User: The target is the lasso peptide biosynthesis B2 protein from Colwelliaceae.

Target sequence: MSNSTSKISKLFSLSFNEYKILLKSWILYAKWDWRVSKQSYKKWQKHVVSQTASTELETNTLANSNDANKILAIINLNEMAGRNHYKHMNCLRRCLSQKELLNSFNIETKLHLGVKFVDGKLAAHSWLSSNNQIINDSAEVISTYKELKTSNDQSTLALLK

Starting minibinder: MSLKEELKQAKKLLEEGDIQKFFEAITKIAKEFGDEEEIADIAAKILTYYFNENGEFDIPEIQ

Folding the sequences together gives this model.
Amino acid sequence: MSNSTSKISKLFSLSFNEYKILLKSWILYAKWDWRVSKQSYKKWQKHVVSQTASTELETNTLANSNDANKILAIINLNEMAGRNHYKHMNCLRRCLSQKELLNSFNIETKLHLGVKFVDGKLAAHSWLSSNNQIINDSAEVISTYKELKTSNDQSTLALLK
Amino acid sequence: MSLKEELKQAKKLLEEGDIQKFFEAITKIAKEFGDEEEIADIAAKILTYYFNENGEFDIPEIQ
């Protein structure tokens, strides 16, 4: 009988290109951990906003794949690298690593931040979307968060003048 | 102290650049007034305004 259904064997049968994505992901986690830990938001946000630099990499890409399936495959490899790192990589580091990685495949993503109460404490969470679809988290869970929206809604803040 | 006054004090902590103390202050406000959903919505709007106006704050540690 075939062991093709073994989920563990998939980890050891990755292609050369998949191992390259895994290594690149590992390096991206370390880089973003350093940036977020050592730099102010103003300094490192410039690297997030200006991510258009990798367009030349798409010339020999996996472009004939369905974009949703391609994104899922890349994210799964990236998250494997994150789980096997020198420290716990929180959701912000995960999102920033994945955003830069996907940008290198000419896949545009949007970073989201939100808050909600978790166990009686206000907590923050981050996630990514592509084509208005959440790609690295549960849509059901994310719907419970109050997102920090880019639109300038001043109505509640007027109460605080 | 009223909800409005406590939210103003919390917003002042954020304006001083202390995002962690802002989160703690909002937590205390929610314990006092008991409306976690509404208070989370207000906190998100305050954070959005601060982010858009200043362009700088440390992203809080995320669980």

Reply: The structures and binding effects here are model predictions, so experiments might show something different.

User: In trial 1, do Thr48Asp, Gly55Glu, Glu61Asp and Ile62Val disrupt the binder's association with the target?

Reply: No, predicted association is about the same, so the starting design remains the parent sequence. Binder position 48 trades a hydrogen bond to the backbone of target Lys149 for bonds to Thr150, while Val62 loses the isoleucine's packing against target Cys91, Leu92 and Ala124. The binder shifts and picks up target Ala158 and Leu159, which may compensate.

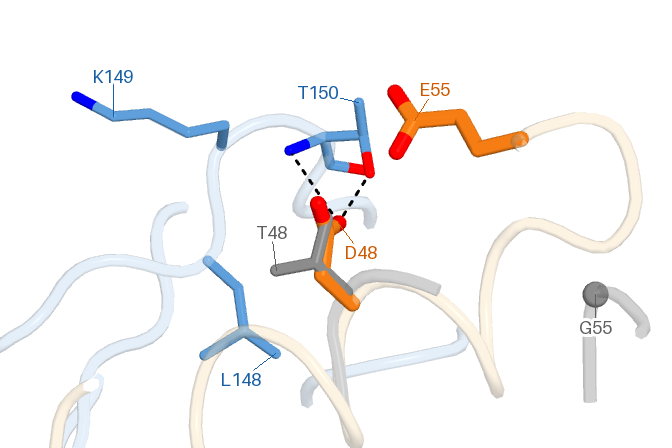
Thr48Asp and Gly55Glu with target Leu148, Lys149 and Thr150, showing old side chains in gray, new ones in orange and target residues in blue. These views use one predicted model apiece and draw its polar contacts as dashes; only those that persist from model to model count as bonds in the text.

User: True or false: Lys8Ile, Thr27Leu, Ile42Tyr and Asp58Ser would boost affinity.

Reply: False; predicted affinity falls sharply. In the parent sequence, Lys8 rests against target Leu160, Ile42 meets target Thr156, and Thr27 hydrogen-bonds to the backbone of target Leu122. The variant cannot be placed reliably, so it is unclear which mutation matters.

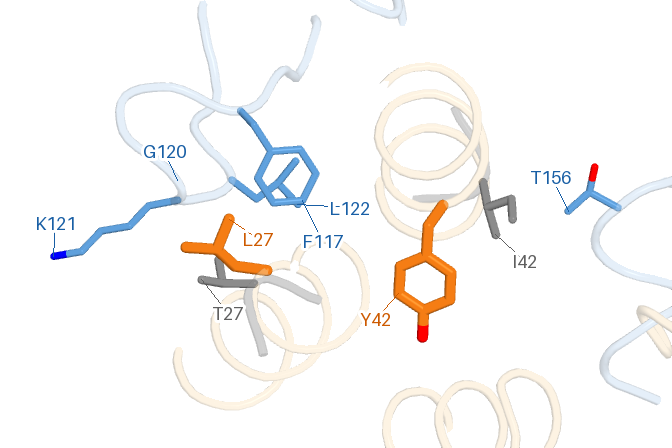
Thr27Leu and Ile42Tyr with target Lys121, Leu122 and Thr156.

User: Should the Ile26Arg, Glu37Arg, Glu56Arg and Ile62Val variant be considered a downgrade from the parent sequence?

Reply: Yes, a large predicted downgrade, with no dependable bound structure. Binder Glu37 forms a salt bridge with target Lys146, which arginine would probably repel. Replacing binder Ile26 also puts a charge where a hydrophobic side chain meets target Leu122.

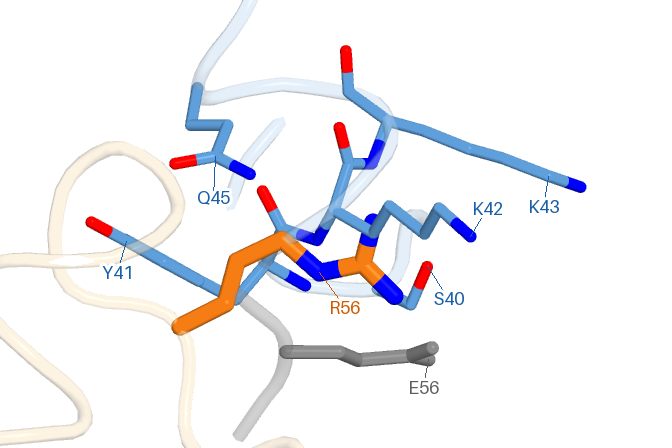
Glu56Arg with target Tyr41, Lys42 and Lys43.

User: Would Thr27Ile, Glu56Asp and Glu61Arg hurt how this binder sticks?

Reply: Yes, they're predicted to hurt badly, leaving its placement uncertain. Of the replaced binder residues, only Thr27 is firmly engaged, at target Lys121 and Leu122. Losing its polar side chain is a plausible cause, though this trial does not isolate it.

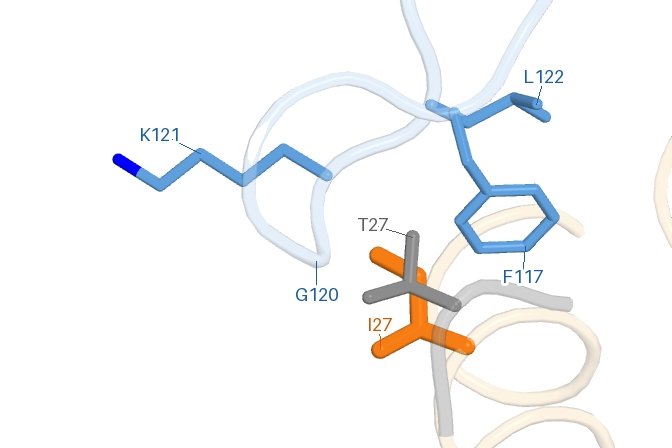
Thr27Ile with target Phe117, Lys121 and Leu122.

User: State how Glu37Asp, Lys45Phe and Glu56Asp alter the interaction.

Reply: They leave the predicted interaction essentially unaltered and are not kept. Binder Asp37 preserves the salt bridge to target Lys146, suggesting that a shorter acid can serve. Binder Phe45 gives up the lysine's contact with target Thr156 and finds no lasting partner.

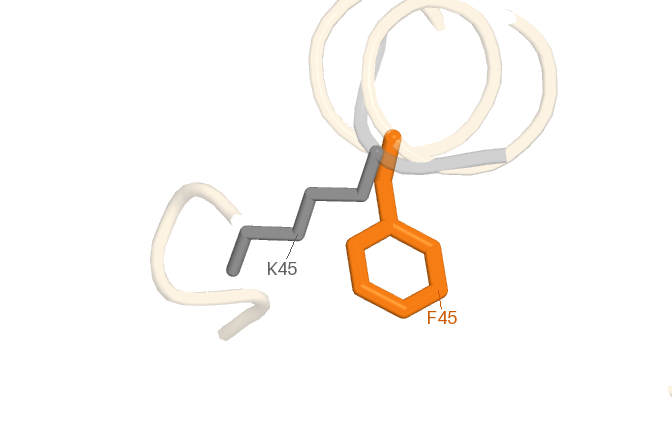
Lys45Phe, with no target residue near enough to draw.

User: Which better describes the Lys4Leu, Ala30Arg, Ala43Arg and Glu56Asp variant: stronger than the parent sequence, or weaker?

Reply: Much weaker, by prediction. Binder Ala30 lies against target Phe117, and binder Ala43 grazes target Leu122. Long, charged arginines probably fit poorly beside these hydrophobic residues, although there is no trustworthy structure to confirm crowding.

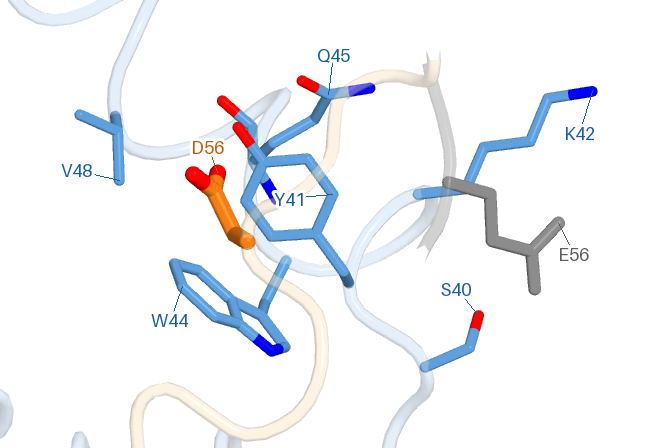
Glu56Asp with target Tyr41, Lys42 and Trp44.

User: Do Leu7Met, Phe23Tyr and Phe51Trp disrupt association?

Reply: Yes, modelled association weakens. Binder Phe23 spans target Val115, Leu122, Ala123 and Ala124, whereas tyrosine retains only Leu122, perhaps because its hydroxyl suits this nonpolar patch poorly. Binder Met7 also loses target Leu160, while binder Trp51 gains target Tyr41.

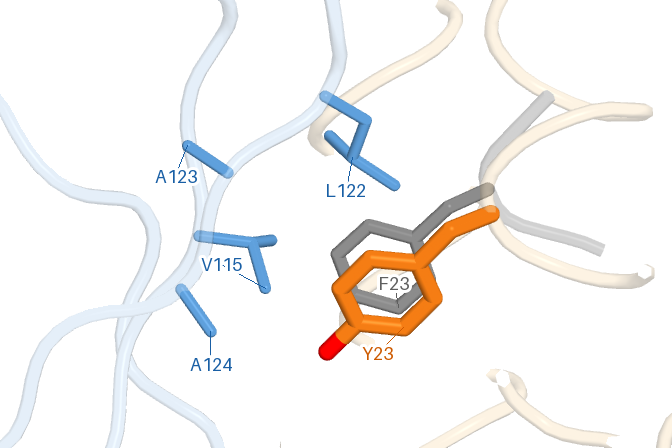
Phe23Tyr with target Val115, Leu122, Ala123 and Ala124.

User: True or false: Phe23Ile, Glu37Asn, Asp41Tyr and Ile59Leu would boost affinity.

Reply: False; computed affinity drops steeply, and no clear binding mode emerges. Binder Glu37 and Asp41 both adjoin target Lys146, so neutralizing them probably removes favorable attraction. Isoleucine may also cover less of the patch under binder Phe23.

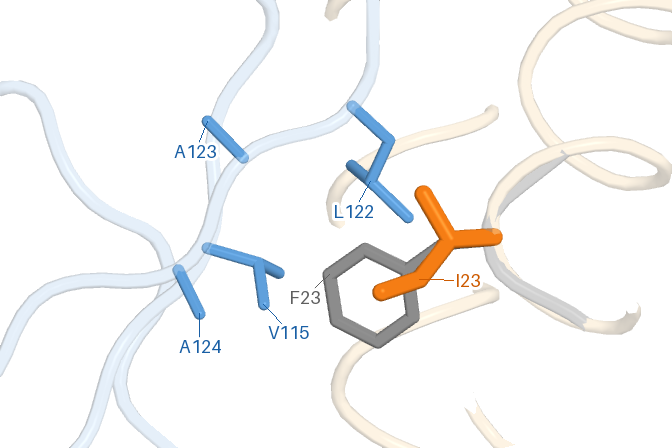
Phe23Ile with target Val115, Leu122, Ala123 and Ala124.

User: Is the Leu7Ala, Ala43Glu and Lys45Arg variant a downgrade?

Reply: Yes, a severe predicted downgrade. Alanine shortens the binder side chain that reaches target Leu160, and glutamate introduces charge near target Leu122. Either could be costly, but the variant's position on the target is unresolved.

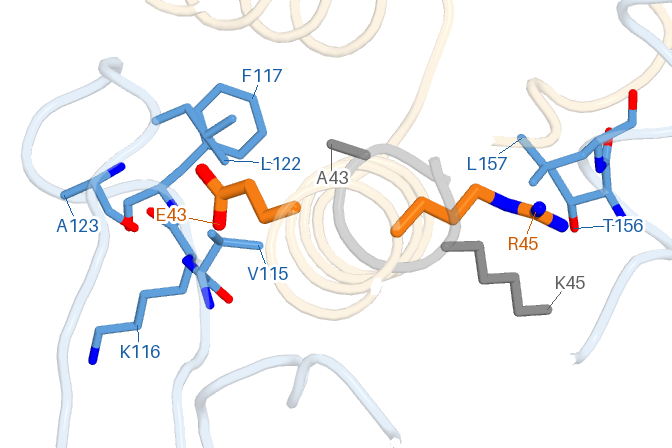
Lys45Arg and Ala43Glu with target Phe117, Leu122 and Thr156.

User: Would Glu56Pro, Phe57Gln and Pro60Phe hurt how the binder sticks?

Reply: No, they're predicted to help, and this variant becomes the parent sequence. These positions in the binder's fourth helix previously make little or no contact. Now Pro56 nestles against target Tyr41, Trp44, Leu92 and Leu113, and Gln57 meets target Val36 and Trp44. Phe60 covers target Cys91, Leu92, Leu113 and Ala124 through Ser126.

Nearby, binder Glu61 gains a salt bridge to target Arg93, and Gln63 a hydrogen bond to the backbone of target Ala124, although binder Phe23 retains only target Leu122. Burying more hydrophobic surface plausibly explains the gain, but the mutations share the credit.

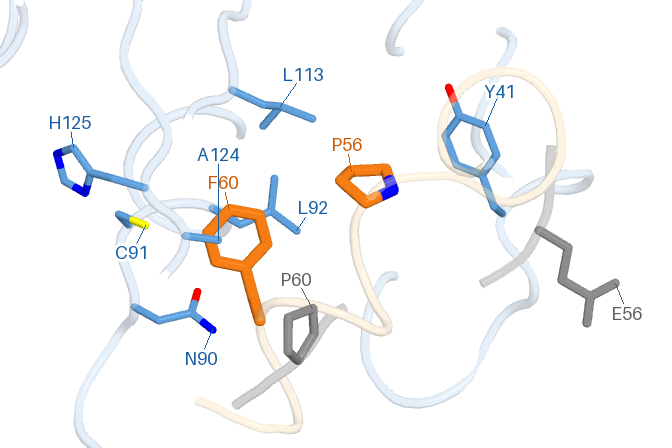
Glu56Pro and Pro60Phe with target Tyr41, Leu92, Leu113 and Ala124.

User: State how Thr27Trp, Glu37Trp, Gly55Phe and Pro56Lys alter the interaction.

Reply: The predicted interaction is greatly diminished, with no convincing arrangement of the complex. Likely liabilities are a charged lysine replacing binder Pro56 on its hydrophobic patch and the loss of the acid paired with target Lys146.

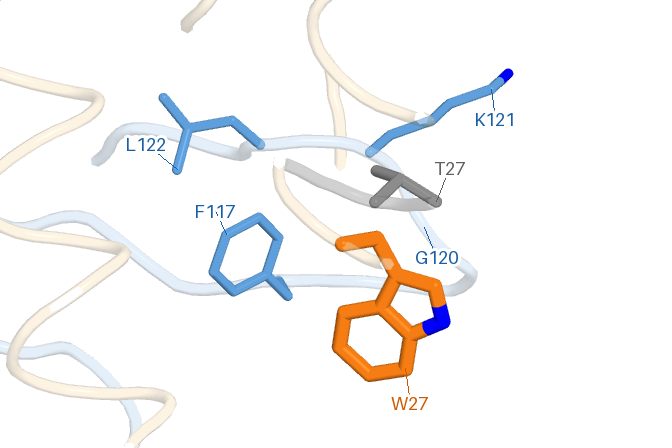
Thr27Trp with target Phe117, Lys121 and Leu122.

User: Is the Glu37Ala, Glu53Val, Gly55Ala and Gln63Ser variant a stronger binder or a weaker one?

Reply: A weaker one, as modelled. Binder Ala37 cannot form the salt bridge to target Lys146, and Ser63 lacks the hydrogen bond to target Ala124. Binder Ala55 gains target Tyr41, but neighboring Pro56 loses target Tyr41 and Trp44, so the added methyl may come at a price.

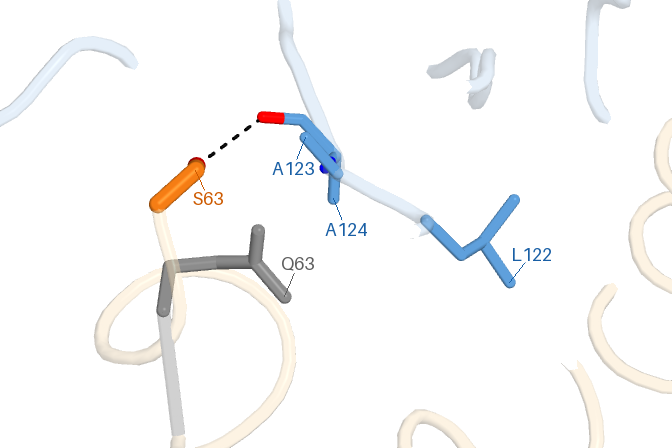
Gln63Ser with target Leu122, Ala123 and Ala124.

User: Do Phe23Val, Thr27Asn, Asp41Glu and Thr48Ser disrupt association?

Reply: No, predicted association is promoted, and all four mutations enter the parent sequence. Binder Ser48 keeps the hydrogen bond to the backbone of target Lys149 and adds packing with Leu148. Asn27 preserves the bond to target Leu122, and Glu41 stays against target Lys146.

The smaller Val23 only brushes target Leu122, while binder Ile26 gains target Phe117 and binder Leu7 and Lys8 release target Leu160. The helices may seat better, but the contacts single out no cause.

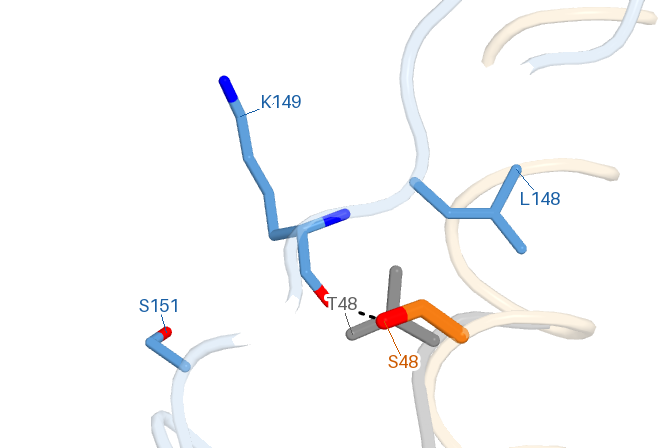
Thr48Ser with target Leu148, Lys149 and Ser151.

User: True or false: Glu37Ser, Ala40Gly, Gly55Lys and Gln63Ile would boost affinity.

Reply: False; expected affinity is far lower, and the bound geometry is uncertain. Serine removes the charge that pairs with target Lys146. Glycine deletes binder Ala40's methyl from beside target Phe117 and may loosen the helix.

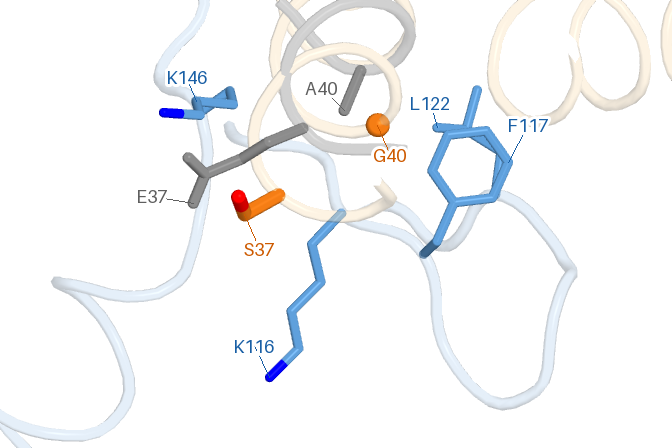
Ala40Gly and Glu37Ser with target Phe117 and Lys146.

User: Should we consider Ile42Val, Asn54His, Gln57Arg and Glu61Leu a downgrade?

Reply: Yes, a large one in the predictions. Binder Arg57 gains a hydrogen bond to the backbone of target Val36 but leaves Trp44, and binder Leu61 cannot pair with target Arg93. Binder Ala44 and Phe51 also lose target Leu148. These losses apparently outweigh new contacts such as binder Val42 on target Thr156.

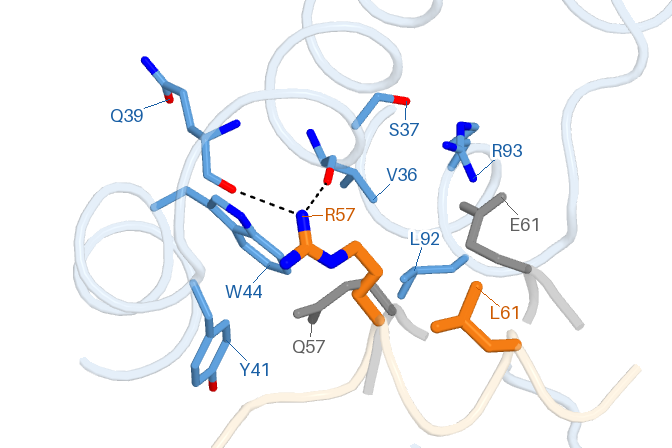
Gln57Arg and Glu61Leu with target Val36, Trp44 and Arg93.

User: Would Glu36Lys, Glu41Asp, Ile46Leu and Gln57Phe hurt binding?

Reply: Yes, they're predicted to hurt. Binder Phe57 reaches target Tyr41, Trp44, Leu92, Leu111 and Leu113, but Pro56 loses target Trp44, and Ala44 and Phe51 lose target Leu148. The ring may compete for surface that the proline already covers, so broader contact at one position need not improve the whole.

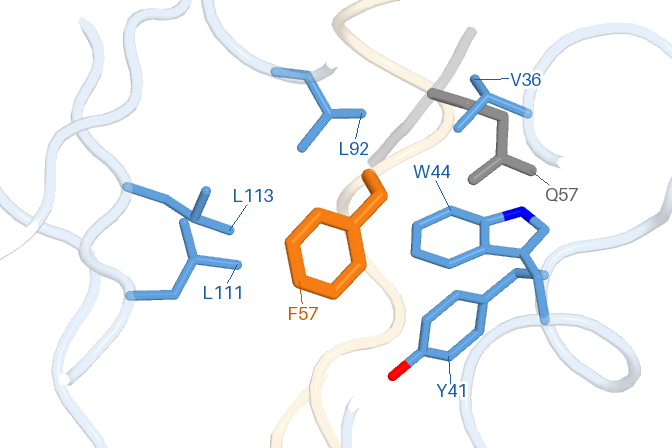
Gln57Phe with target Tyr41, Trp44, Leu92, Leu111 and Leu113.

User: State how Asn27Met, Leu47Asp, Tyr49Asn and Pro56Met alter the interaction.

Reply: The computed interaction is sharply diminished, without a reliable structure. Binder Leu47 and Tyr49 lie against target Leu148 and Leu157, respectively, and short polar replacements probably suit those leucines poorly. Flexible methionines also replace the well-engaged binder Asn27 and Pro56.

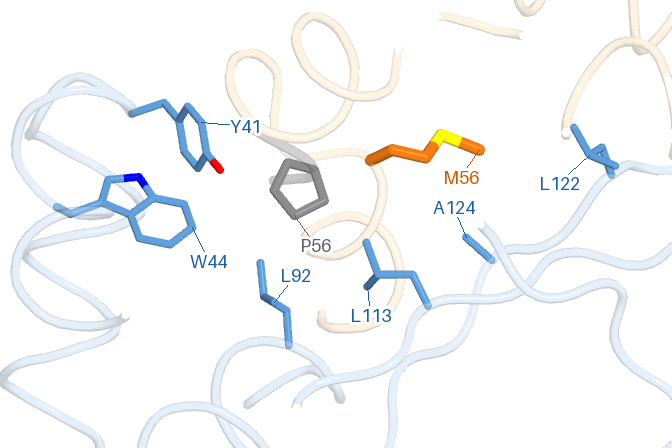
Pro56Met with target Tyr41, Trp44, Leu92 and Leu113.

User: Which describes the Lys11Ile, Glu53Asp and Glu61Ala variant: stronger or weaker?

Reply: Far weaker, by prediction. Binder Ile11 still meets target Leu160, but the salt bridges from binder Glu53 to target Lys42 and from binder Glu61 to target Arg93 disappear, a likely cause. Aspartate keeps the charge yet seems too short here.

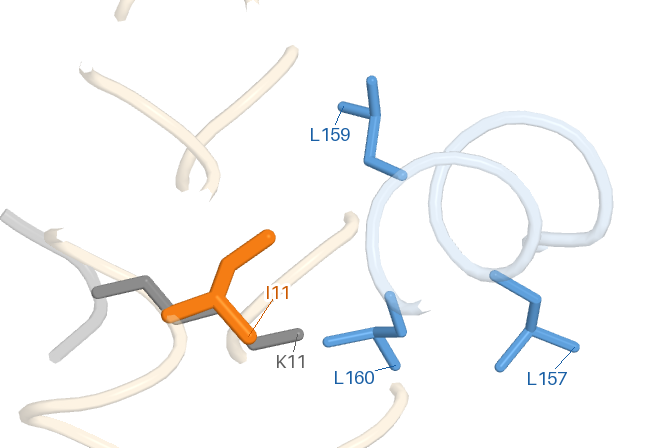
Lys11Ile with target Leu157, Leu159 and Leu160.

User: Do Lys45Gly, Tyr49Phe and Gln57Met disrupt association?

Reply: Yes, predicted association weakens. Binder Phe49 and Met57 keep their predecessors' partners, whereas Gly45 loses target Leu159 and Ala44 loses target Leu148. Glycine may destabilize the third helix, though its effect is not isolated.

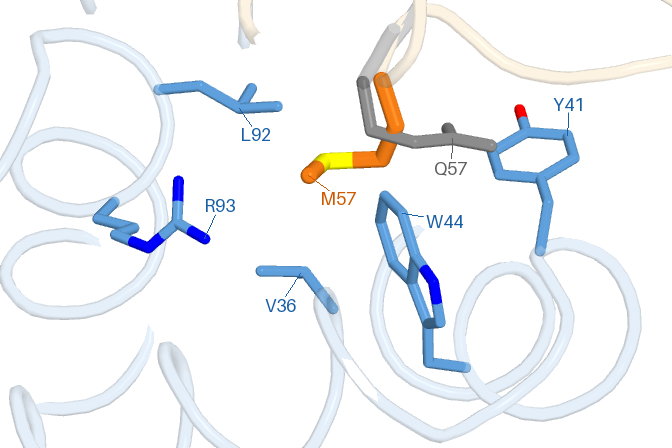
Gln57Met with target Val36, Tyr41 and Trp44.

User: Which design is best overall, and what does this target want from a binder?

Reply: The best carries Phe23Val, Thr27Asn, Asp41Glu, Thr48Ser, Glu56Pro, Phe57Gln and Pro60Phe, and is predicted to bind far better than the start.

Final sequence: MSLKEELKQAKKLLEEGDIQKFVEAINKIAKEFGDEEEIAEIAAKILSYYFNENGPQDIFEIQ

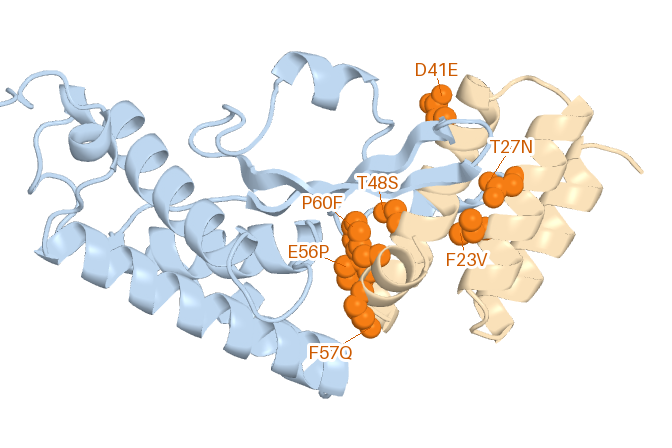
The final complex, with the target pale blue, the binder pale orange and mutated side chains as orange spheres.

The predictions favor binder Pro56 and Phe60 on the hydrophobic surface around target Leu92 and Leu113, with Gln57 alongside. They favor small binder residues at 30 and 40 against target Phe117, and hydrophobic bulk at 47 and 49 against target Leu148 and Leu157. Polar binder residues at 27, 48 and 63 bond to the target backbone, while glutamates at 37, 53 and 61 pair with target Lys146, Lys42 and Arg93.

They disfavor losing those salt bridges, placing bulky hydrophobic residues at binder position 27, adding charge at 26, 30, 43, 47 or 56, and putting glycine in the third helix. Because every trial combines mutations, each preference remains an inference.